# Reading an antibody interface with HypA, edit by edit

Our target is the bacterial hydrogenase maturation factor HypA.

Target sequence: MHEASITESLLSLALEKATEAQAKKIISINLVVGELSGVVGDCVQFYFDAISRGTIADGAKLCFETKPTQIRCRKCQSVFTPADHEWSCPQCHETSVEIVTGRECYMESIEVE

Starting antibody Fv, with heavy and light chains each numbered sequentially: VH: QVQLQESGPGLVKPSETLSLTCTVSGFSVNYYMMHWVRQAPGKGLEWLGVIRYNGDATYNTPFTSRLTISVDTSKNQFSLKLSSVTAADTAVYYCARSLFMNFDHWGQGTLVTVSS VL: EIVLTQSPDFQSVTPKEKVTITCRASQSLGSTLHWYQQKPDQSPKLLIKHTSTLQSGIPSRFSGSGSGTDFTLTINSLEAEDAATYYCQQEFLFIWTFGQGTKLEIK

The two are predicted to dock like this:
């Protein structure tokens, strides 16, 4: 499952970061997720609660910052936000585009005691 | 470079207390769930108990009256004490770490013989 | 308590053959079953986690499958170095249990 794999990686990374900070407990984890990442925040929190039990991340709150989708036309280099189902360039109608933002999924920071 | 190493006496007399220490490196002992698992000669693996980040322990049912697991975070160690031992407690004792409810790292194991 | 019963207890097998080891749980586990390999005089090593996910560094000839109560470890084209005892393991409510083990010998 996509969310399960992401959540396991986040827990492992949070425990490593806590080691660097010589933490006693992890209180919260700040995550950056793009609209195109496929990440459902409530699903990640739910699975995180299950797998973090017994570790110093037990009960930690996941805080999500959502990044909007931005696309670049490969022909004219215009950057735009796609409308529903409309990924073609509004300037030149080119369909060859690349994703600039919206696929992010990473841990920005943790809050510890 | 996660490492776990068991240490303690290899010989214990019947009725006495078996005492072992696991020293860990590459991670903080209280960040993870830490376990003791044993294996009698020629036998299978037997889970003994776990200690969690907050010092709470859970023991396998047959051992609840004899087993204590504790942690010393200042030394990055956790320990096992098994009281009133008999020859049936002769085994290789492993310490192990769990993550995602499976054992991802094990110590090398230490043989403890209970003999008069 | 959840009991894990492995089959067979012992198997003598020829190199290059396919080997199948089963683990049956007394209650449904979903996909929360794990497999370990223990070579003589060594500590156990995690092979497969969560039924089918191969641990990093484990050869692709190992695979796992199953769900619910019936789980299988498969070794495709057995190698001499695969002589070992194999254990399944599960956790429920902070109680860990192992199967009794399956010993493979190569002859």
């Amino acid at each position: 499952m996509h969310e399960a794999s992401i959540t396991e990686s986040l827990l492992s990374l949070a425990l490593e970061k806590a080691t660097e900070a010589q933490a006693k407990k992890i209180i919260s984890i700040n995550l950056v997720v793009g609209e195109l990442s496929g990440v459902v925040g409530d699903c990640v929190q739910f699975y995180f609660d299950a797998i973090s039990r017994g570790t110093i991340a037990d009960g930690a709150k996941l805080c999500f910052e959502t990044k909007p989708t931005q696309i670049r036309c490969r022909k004219c280099q215009s950057v735009f936000t796609p409308a529903d189902h409309e990924w073609s360039c509004p300037q030149c109608h080119e369909t060859s585009v690349e994703i600039v933002t919206g696929r992010e999924c990473y841990m920005e920071s943790i809050e510890v005691e | 470079q996660v490492q776990l190493q068991e240490s303690g006496p290899g010989l214990v007399k019947p009725s006495e207390t078996l005492s072992l220490t696991c020293t860990v490196s590459g991670f903080s002992v209280n960040y993870y769930m830490m376990h003791w698992v044993r294996q009698a000669p020629g036998k299978g693996l037997e889970w003994l108990g776990v200690i969690r980040y907050n010092g709470d322990a859970t023991y396998n049912t047959p051992f609840t009256s004899r087993l204590t697991i504790s942690v010393d975070t200042s030394k990055n160690q956790f320990s096992l004490k098994l009281s009133s031992v008999t020859a049936a407690d002769t085994a290789v004792y492993y310490c192990a770490r769990s993550l995602f409810m499976n054992f991802d790292h094990w110590g090398q194991g230490t043989l403890v013989t209970v003999s008069s | 308590e959840i009991v894990l019963t492995q089959s067979p207890d012992f198997q003598s097998v020829t190199p290059k053959e396919k080997v199948t080891i089963t683990c049956r749980a007394s209650q449904s586990l979903g996909s929360t079953l794990h497999w370990y390999q223990q070579k003589p005089d060594q500590s156990p090593k995690l092979l497969i986690k969560h039924t089918s996910t191969l641990q990093s560094g484990i050869p692709s000839r190992f695979s796992g499958s199953g769900s619910g109560t019936d789980f299988t470890l498969t070794i495709n084209s057995l190698e001499a170095e695969d002589a070992a005892t194999y254990y399944c393991q599960q956790e429920f409510l902070f109680i860990w249990t192992f199967g009794q083990g399956t010993k493979l010998e190569i002859k």

Every structure and binding outcome here is a computer prediction, and none has been measured in an experiment.

## 1. Heavy Arg52→Asn

When heavy Arg52→Asn is introduced, the predicted complex is far weaker. In the starting design, this CDR-H2 arginine rests against Gly54 in a target loop. Asparagine may be too short to reach it, but the mutant has no reliable pose to check. We keep the starting design.

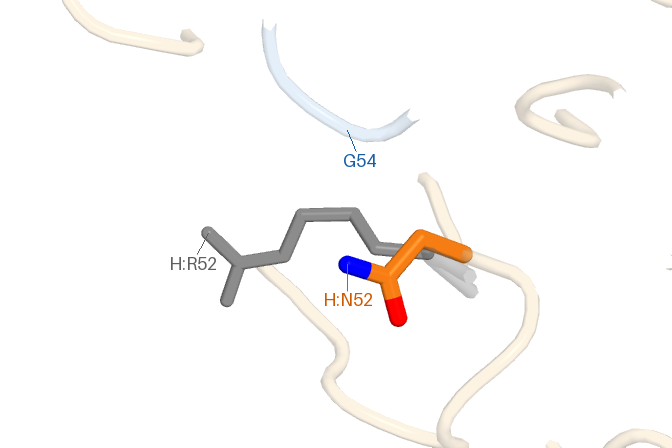
Heavy Arg52→Asn beside target Gly54, with the old side chain gray, the new one orange and the target blue. The close-ups each come from a single predicted structure, whose polar contacts are dashed; some don't hold up in repeat predictions, and the text doesn't count them.

## 2. Heavy Tyr53→Gln + light His50→Ser

Bearing heavy Tyr53→Gln + light His50→Ser, the antibody is predicted to bind much less strongly. Heavy Tyr53 lies across target Lys25, Gly54, Thr55, Ile56 and Asp58, while light His50 hydrogen-bonds to target Glu8. Both rings go at once and no clear pose remains, so we cannot divide the blame.

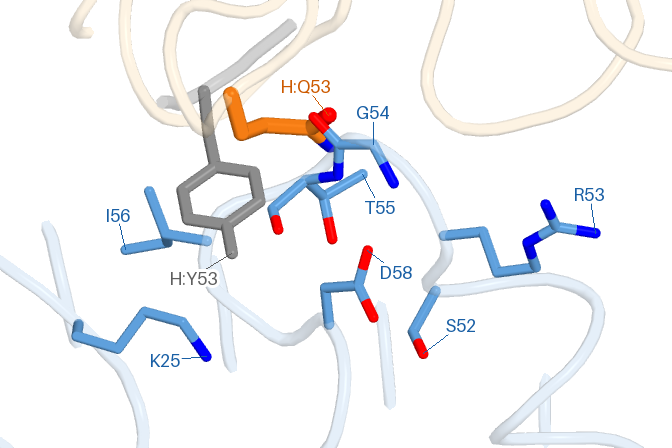
Heavy Tyr53→Gln, overlaid on the earlier pose near target Lys25, Gly54 and Ile56.

## 3. Heavy Tyr31→Arg

For the heavy Tyr31→Arg mutant, the modelled interface binds far worse. This CDR-H1 tyrosine nestles among target Ala18, Thr19, Ala23 and Ile56, hydrogen-bonding to the backbone of both alanines. Where arginine would sit is uncertain, but a flexible, charged chain seems a poor match for that largely nonpolar patch.

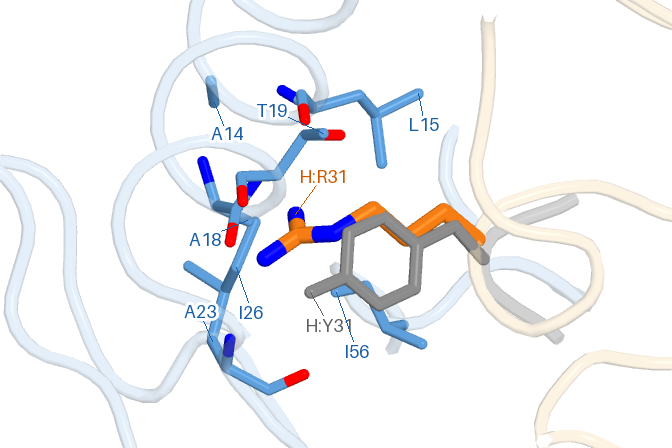
Heavy Tyr31→Arg, overlaid on the earlier pose near target Ala18, Ala23 and Ile56.

## 4. Heavy Tyr31→Ser + heavy Leu99→Thr

With heavy Tyr31→Ser + heavy Leu99→Thr, the predicted grip is far looser than before. Serine keeps a hydroxyl but lacks tyrosine's reach, and threonine shortens the CDR-H3 side chain that meets target Leu11. Both plausibly give up hydrophobic contact, though the mutant cannot be placed with confidence.

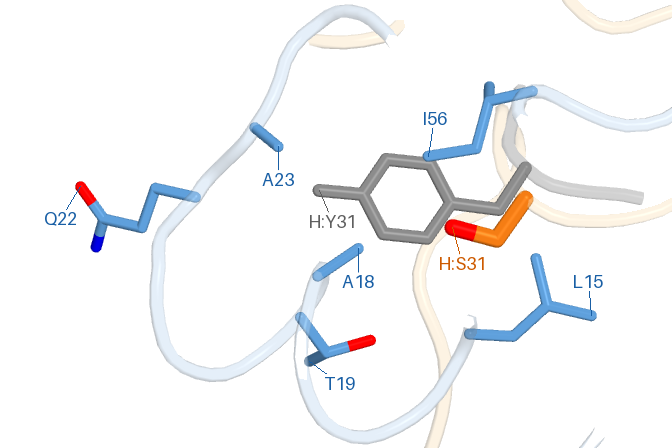
Heavy Tyr31→Ser, overlaid on the earlier pose near target Ala18, Thr19 and Ala23.

## 5. Heavy Arg52→His + heavy Tyr53→Leu

When we introduce heavy Arg52→His + heavy Tyr53→Leu, the computed complex is much weaker. Both original residues lean on target Gly54, and the backbone of heavy Tyr53 hydrogen-bonds to it. Glycine leaves the main chain exposed, and these shorter replacements may cover it less well. No dependable pose emerges.

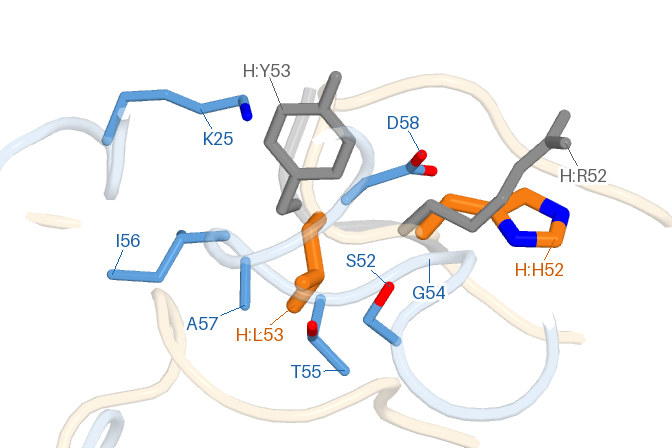
Heavy Arg52→His + heavy Tyr53→Leu, overlaid on the earlier pose near target Lys25 and Gly54.

## 6. Light Phe94→Val

Carrying light Phe94→Val, the antibody is expected to bind far less strongly. This CDR-L3 phenylalanine presses against target Arg53, and an aromatic face is a good partner for arginine's flat, charged end. Valine offers no such face, which may explain the loss, although its own contacts are unresolved.

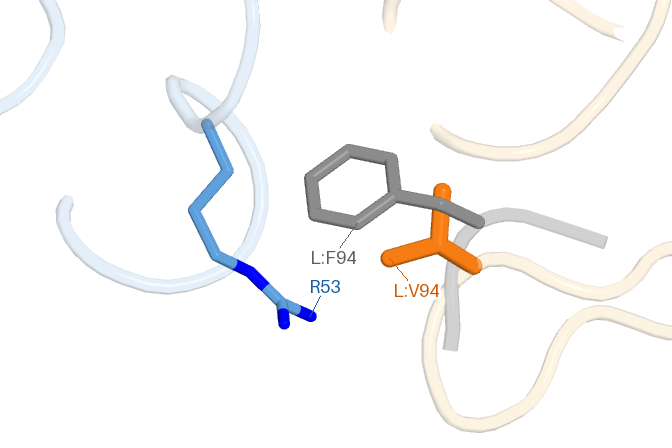
Light Phe94→Val beside target Arg53.

## 7. Heavy Tyr32→Pro + heavy Met33→Asn

For heavy Tyr32→Pro + heavy Met33→Asn, predicted binding is far worse. The tyrosine ordinarily touches target Leu15, and the methionine target Gly54. Proline could distort CDR-H1, and asparagine puts a polar group where a greasy one was. With no trustworthy pose, either remains a possible cause.

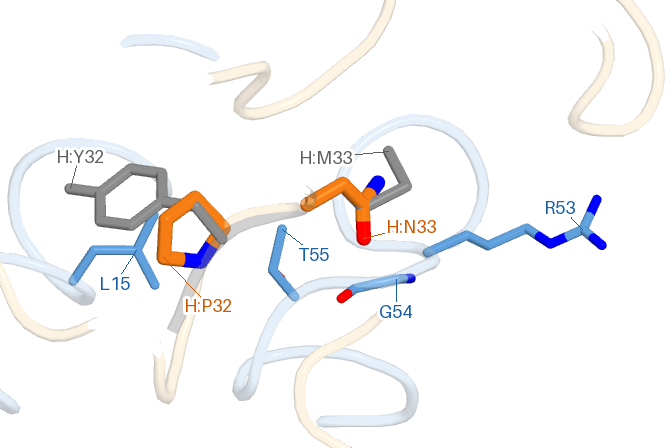
Heavy Tyr32→Pro + heavy Met33→Asn, overlaid on the earlier pose near target Leu15 and Gly54.

## 8. Heavy Tyr32→Met + heavy Tyr53→Asp

The heavy Tyr32→Met + heavy Tyr53→Asp mutant has a much looser modelled grip. We lose one ring against target Leu15 and another against the loop around target Gly54. Aspartate might also be repelled by target Asp58, but that is an inference from the old pose, since the new one is uncertain.

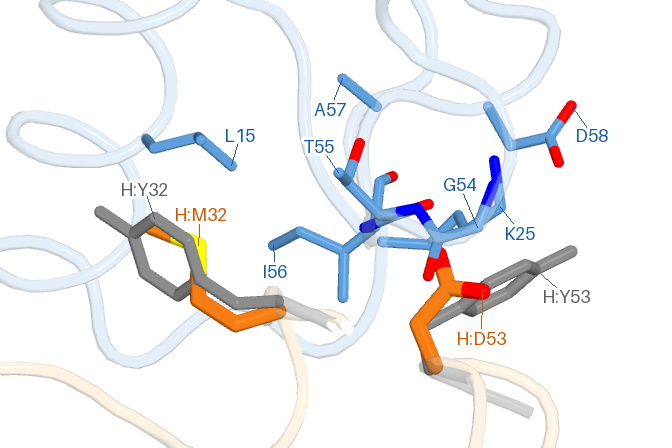
Heavy Tyr32→Met + heavy Tyr53→Asp, overlaid on the earlier pose near target Leu15 and Asp58.

## 9. Heavy Tyr32→Val

When heavy Tyr32→Val comes in alone, the predicted complex is far weaker. So this position matters in its own right. The mutant finds no convincing pose, and being hydrophobic is apparently not enough: short, branched valine may miss target Leu15 or support its own loop poorly.

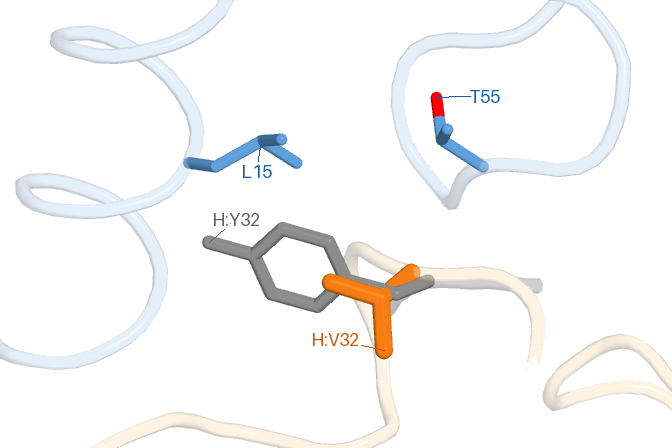
Heavy Tyr32→Val, overlaid on the earlier pose near target Leu15 and Thr55.

## 10. Heavy Phe100→Ile

Bearing heavy Phe100→Ile, the antibody is predicted to bind less strongly. This CDR-H3 ring sits against target Glu8, Leu11 and Ile51, all in helices. Isoleucine branches near the backbone and may fit awkwardly there, though we have no firm pose for it. The starting design is still the best design so far.

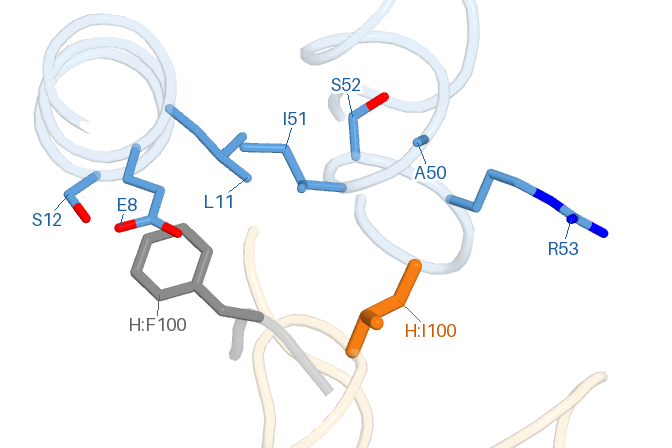
Heavy Phe100→Ile, overlaid on the earlier pose near target Glu8, Leu11 and Ile51.

## 11. Heavy Tyr32→His + heavy Asn102→Arg

For heavy Tyr32→His + heavy Asn102→Arg, the modelled interface binds better. Histidine only grazes target Leu15, Gly54 and Thr55. But look at CDR-H3: where asparagine had no lasting contact, arginine forms a salt bridge with target Glu8, while light His50 loses its hydrogen bond to that glutamate. The new charge pair is a plausible contributor, though the edits are not tested separately. We carry both forward.

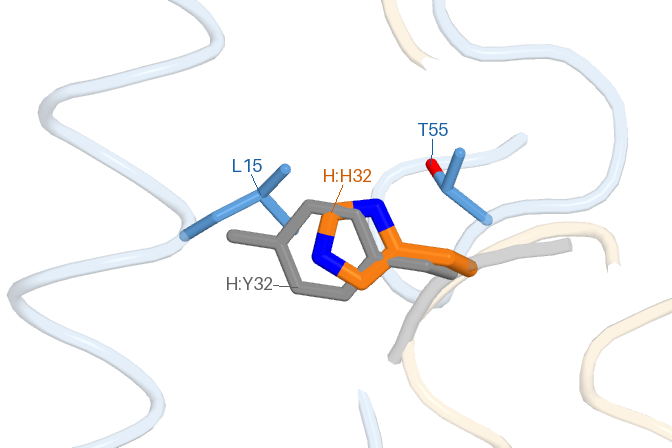
Heavy Tyr32→His beside target Leu15 and Thr55.

## 12. Heavy Arg52→His + heavy Phe100→His

With heavy Arg52→His + heavy Phe100→His, the computed grip is far looser than that of the best design so far. Heavy Arg52 sits near the like charge of target Arg53, so you might expect its removal to help. Instead the antibody shifts to another pose. Heavy His52 holds no steady contact, and heavy His100 meets target Glu65 and Glu108, away from the helical patch that phenylalanine covered.

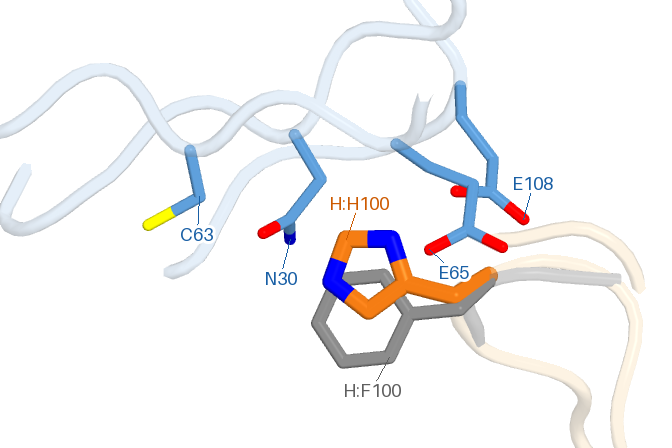
Heavy Phe100→His near target Glu65 and Glu108, with the old binder overlaid on the new pose.

## 13. Heavy Ser28→Thr

When heavy Ser28→Thr is introduced, the predicted complex is tighter. Serine at this CDR-H1 position has no regular partner, whereas threonine brushes target Thr19. Elsewhere, heavy Met101 settles against target Arg53, and light His50 regains its hydrogen bond to target Glu8. The added methyl may steady the loop, since so faint a touch hardly explains the gain alone. We keep this edit.

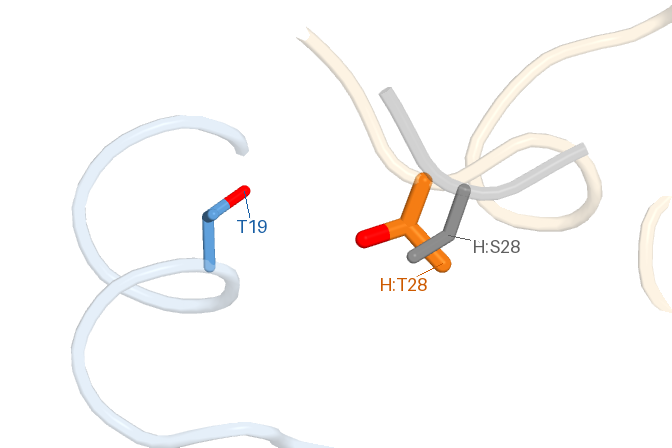
Heavy Ser28→Thr beside target Thr19.

## 14. Heavy Thr28→Ile + heavy Phe100→His

Carrying heavy Thr28→Ile + heavy Phe100→His, the antibody is expected to bind much less strongly. Isoleucine removes the hydroxyl near target Thr19, and histidine brings polarity to a position facing target Leu11 and Ile51. The new pose is unresolved. Heavy His100 has now appeared in two large losses, but never alone.

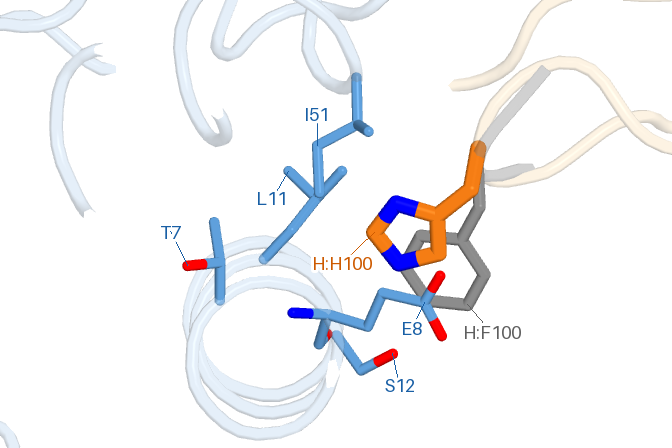
Heavy Phe100→His, overlaid on the earlier pose near target Glu8, Leu11 and Ile51.

## 15. Heavy His32→Tyr + heavy Phe100→Pro

For heavy His32→Tyr + heavy Phe100→Pro, the predicted interface binds better. The restored tyrosine lies against target Leu15, as histidine does by this stage. Proline keeps contact with target Glu8 and Ile51 but gives up Leu11. Its neighbour, heavy Leu99, now also reaches target Ser12 and Leu15, while heavy Tyr53 lets go of target Asp58.

Why should proline work where isoleucine does not? Perhaps its rigid backbone holds CDR-H3 in a useful shape, but the surrounding sequence differs, and the tyrosine may share the credit. Both edits join the best design so far.

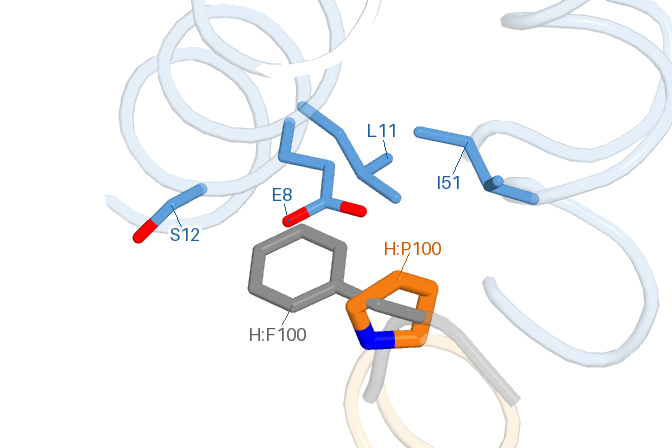
Heavy Phe100→Pro beside target Glu8, Leu11, Ser12 and Ile51.

## 16. Heavy Met101→Thr + heavy Arg102→Asn

The heavy Met101→Thr + heavy Arg102→Asn mutant's modelled grip is far looser than before. Methionine's contact with target Arg53 and arginine's salt bridge to target Glu8 both vanish, and neither shorter replacement finds a steady partner. Heavy Tyr53 recovers target Asp58, evidently without compensating. This fits a role for the salt bridge but does not isolate it.

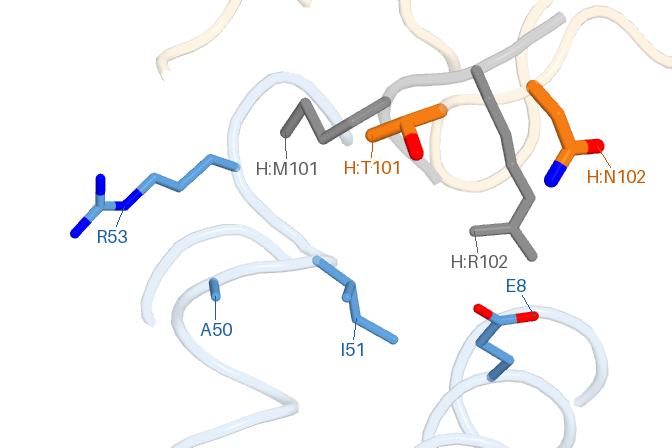
Heavy Met101→Thr + heavy Arg102→Asn beside target Glu8 and Arg53.

## 17. Heavy Tyr31→Asp + light Phe94→Tyr

When heavy Tyr31→Asp + light Phe94→Tyr are introduced, the computed complex is far weaker. Aspartate would bring a charge to the patch around target Ala18 and Ile56, while the light-chain edit just adds a hydroxyl to the ring by target Arg53. The first looks more disruptive, but without a credible pose or separate mutants we cannot be sure. Neither is kept.

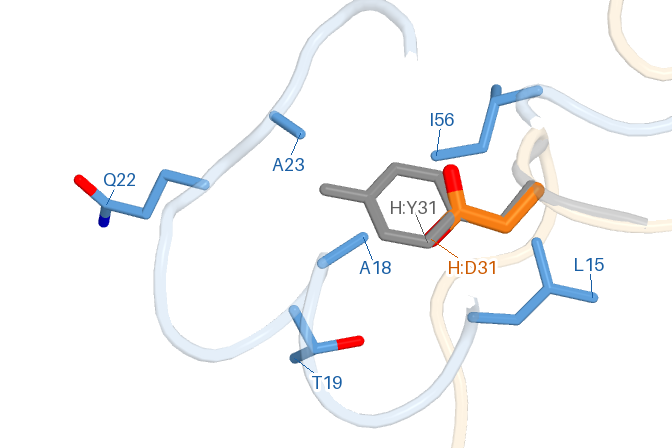
Heavy Tyr31→Asp, overlaid on the earlier pose near target Ala18, Ala23 and Ile56.

## What HypA asks of a binder

The best design overall is mutant 15, predicted to bind far better than the start. Its net edits are heavy Ser28→Thr + heavy Phe100→Pro + heavy Asn102→Arg.

Final sequence: VH: QVQLQESGPGLVKPSETLSLTCTVSGFTVNYYMMHWVRQAPGKGLEWLGVIRYNGDATYNTPFTSRLTISVDTSKNQFSLKLSSVTAADTAVYYCARSLPMRFDHWGQGTLVTVSS VL: EIVLTQSPDFQSVTPKEKVTITCRASQSLGSTLHWYQQKPDQSPKLLIKHTSTLQSGIPSRFSGSGSGTDFTLTINSLEAEDAATYYCQQEFLFIWTFGQGTKLEIK

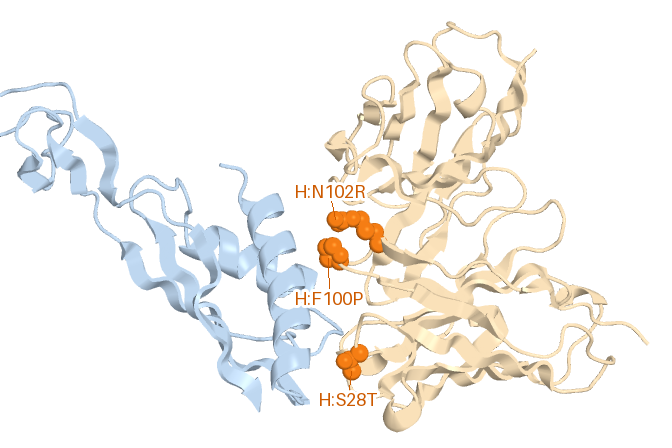
The whole final complex, with the target pale blue, the binder pale orange and side chains that differ from the start as orange spheres.

The predictions favor aromatic rings at heavy Tyr31, against target Ala18, Ala23 and Ile56; at heavy Tyr32, against target Leu15; and at light Phe94, against target Arg53. They favor long heavy Arg52 over target Gly54, with heavy Tyr53 alongside, though that tyrosine is only changed in pairs. Heavy position 28 suits threonine, which hydrogen-bonds to target Thr19 in the final model.

In CDR-H3, the favored design sets nonpolar heavy Leu99 and Pro100 against the target's helices and heavy Met101 against target Arg53. It also answers the target's charges with salt bridges: heavy Arg102 and light framework Lys49 to target Glu8, and light Glu91 to target Arg53.

What the predictions disfavor is trading the rings at heavy 31, 32 and 53 or light 94 for small or charged side chains, shortening heavy Arg52, or shortening heavy Met101 and Arg102 together. At heavy 100, they argue against isoleucine and, less certainly, histidine.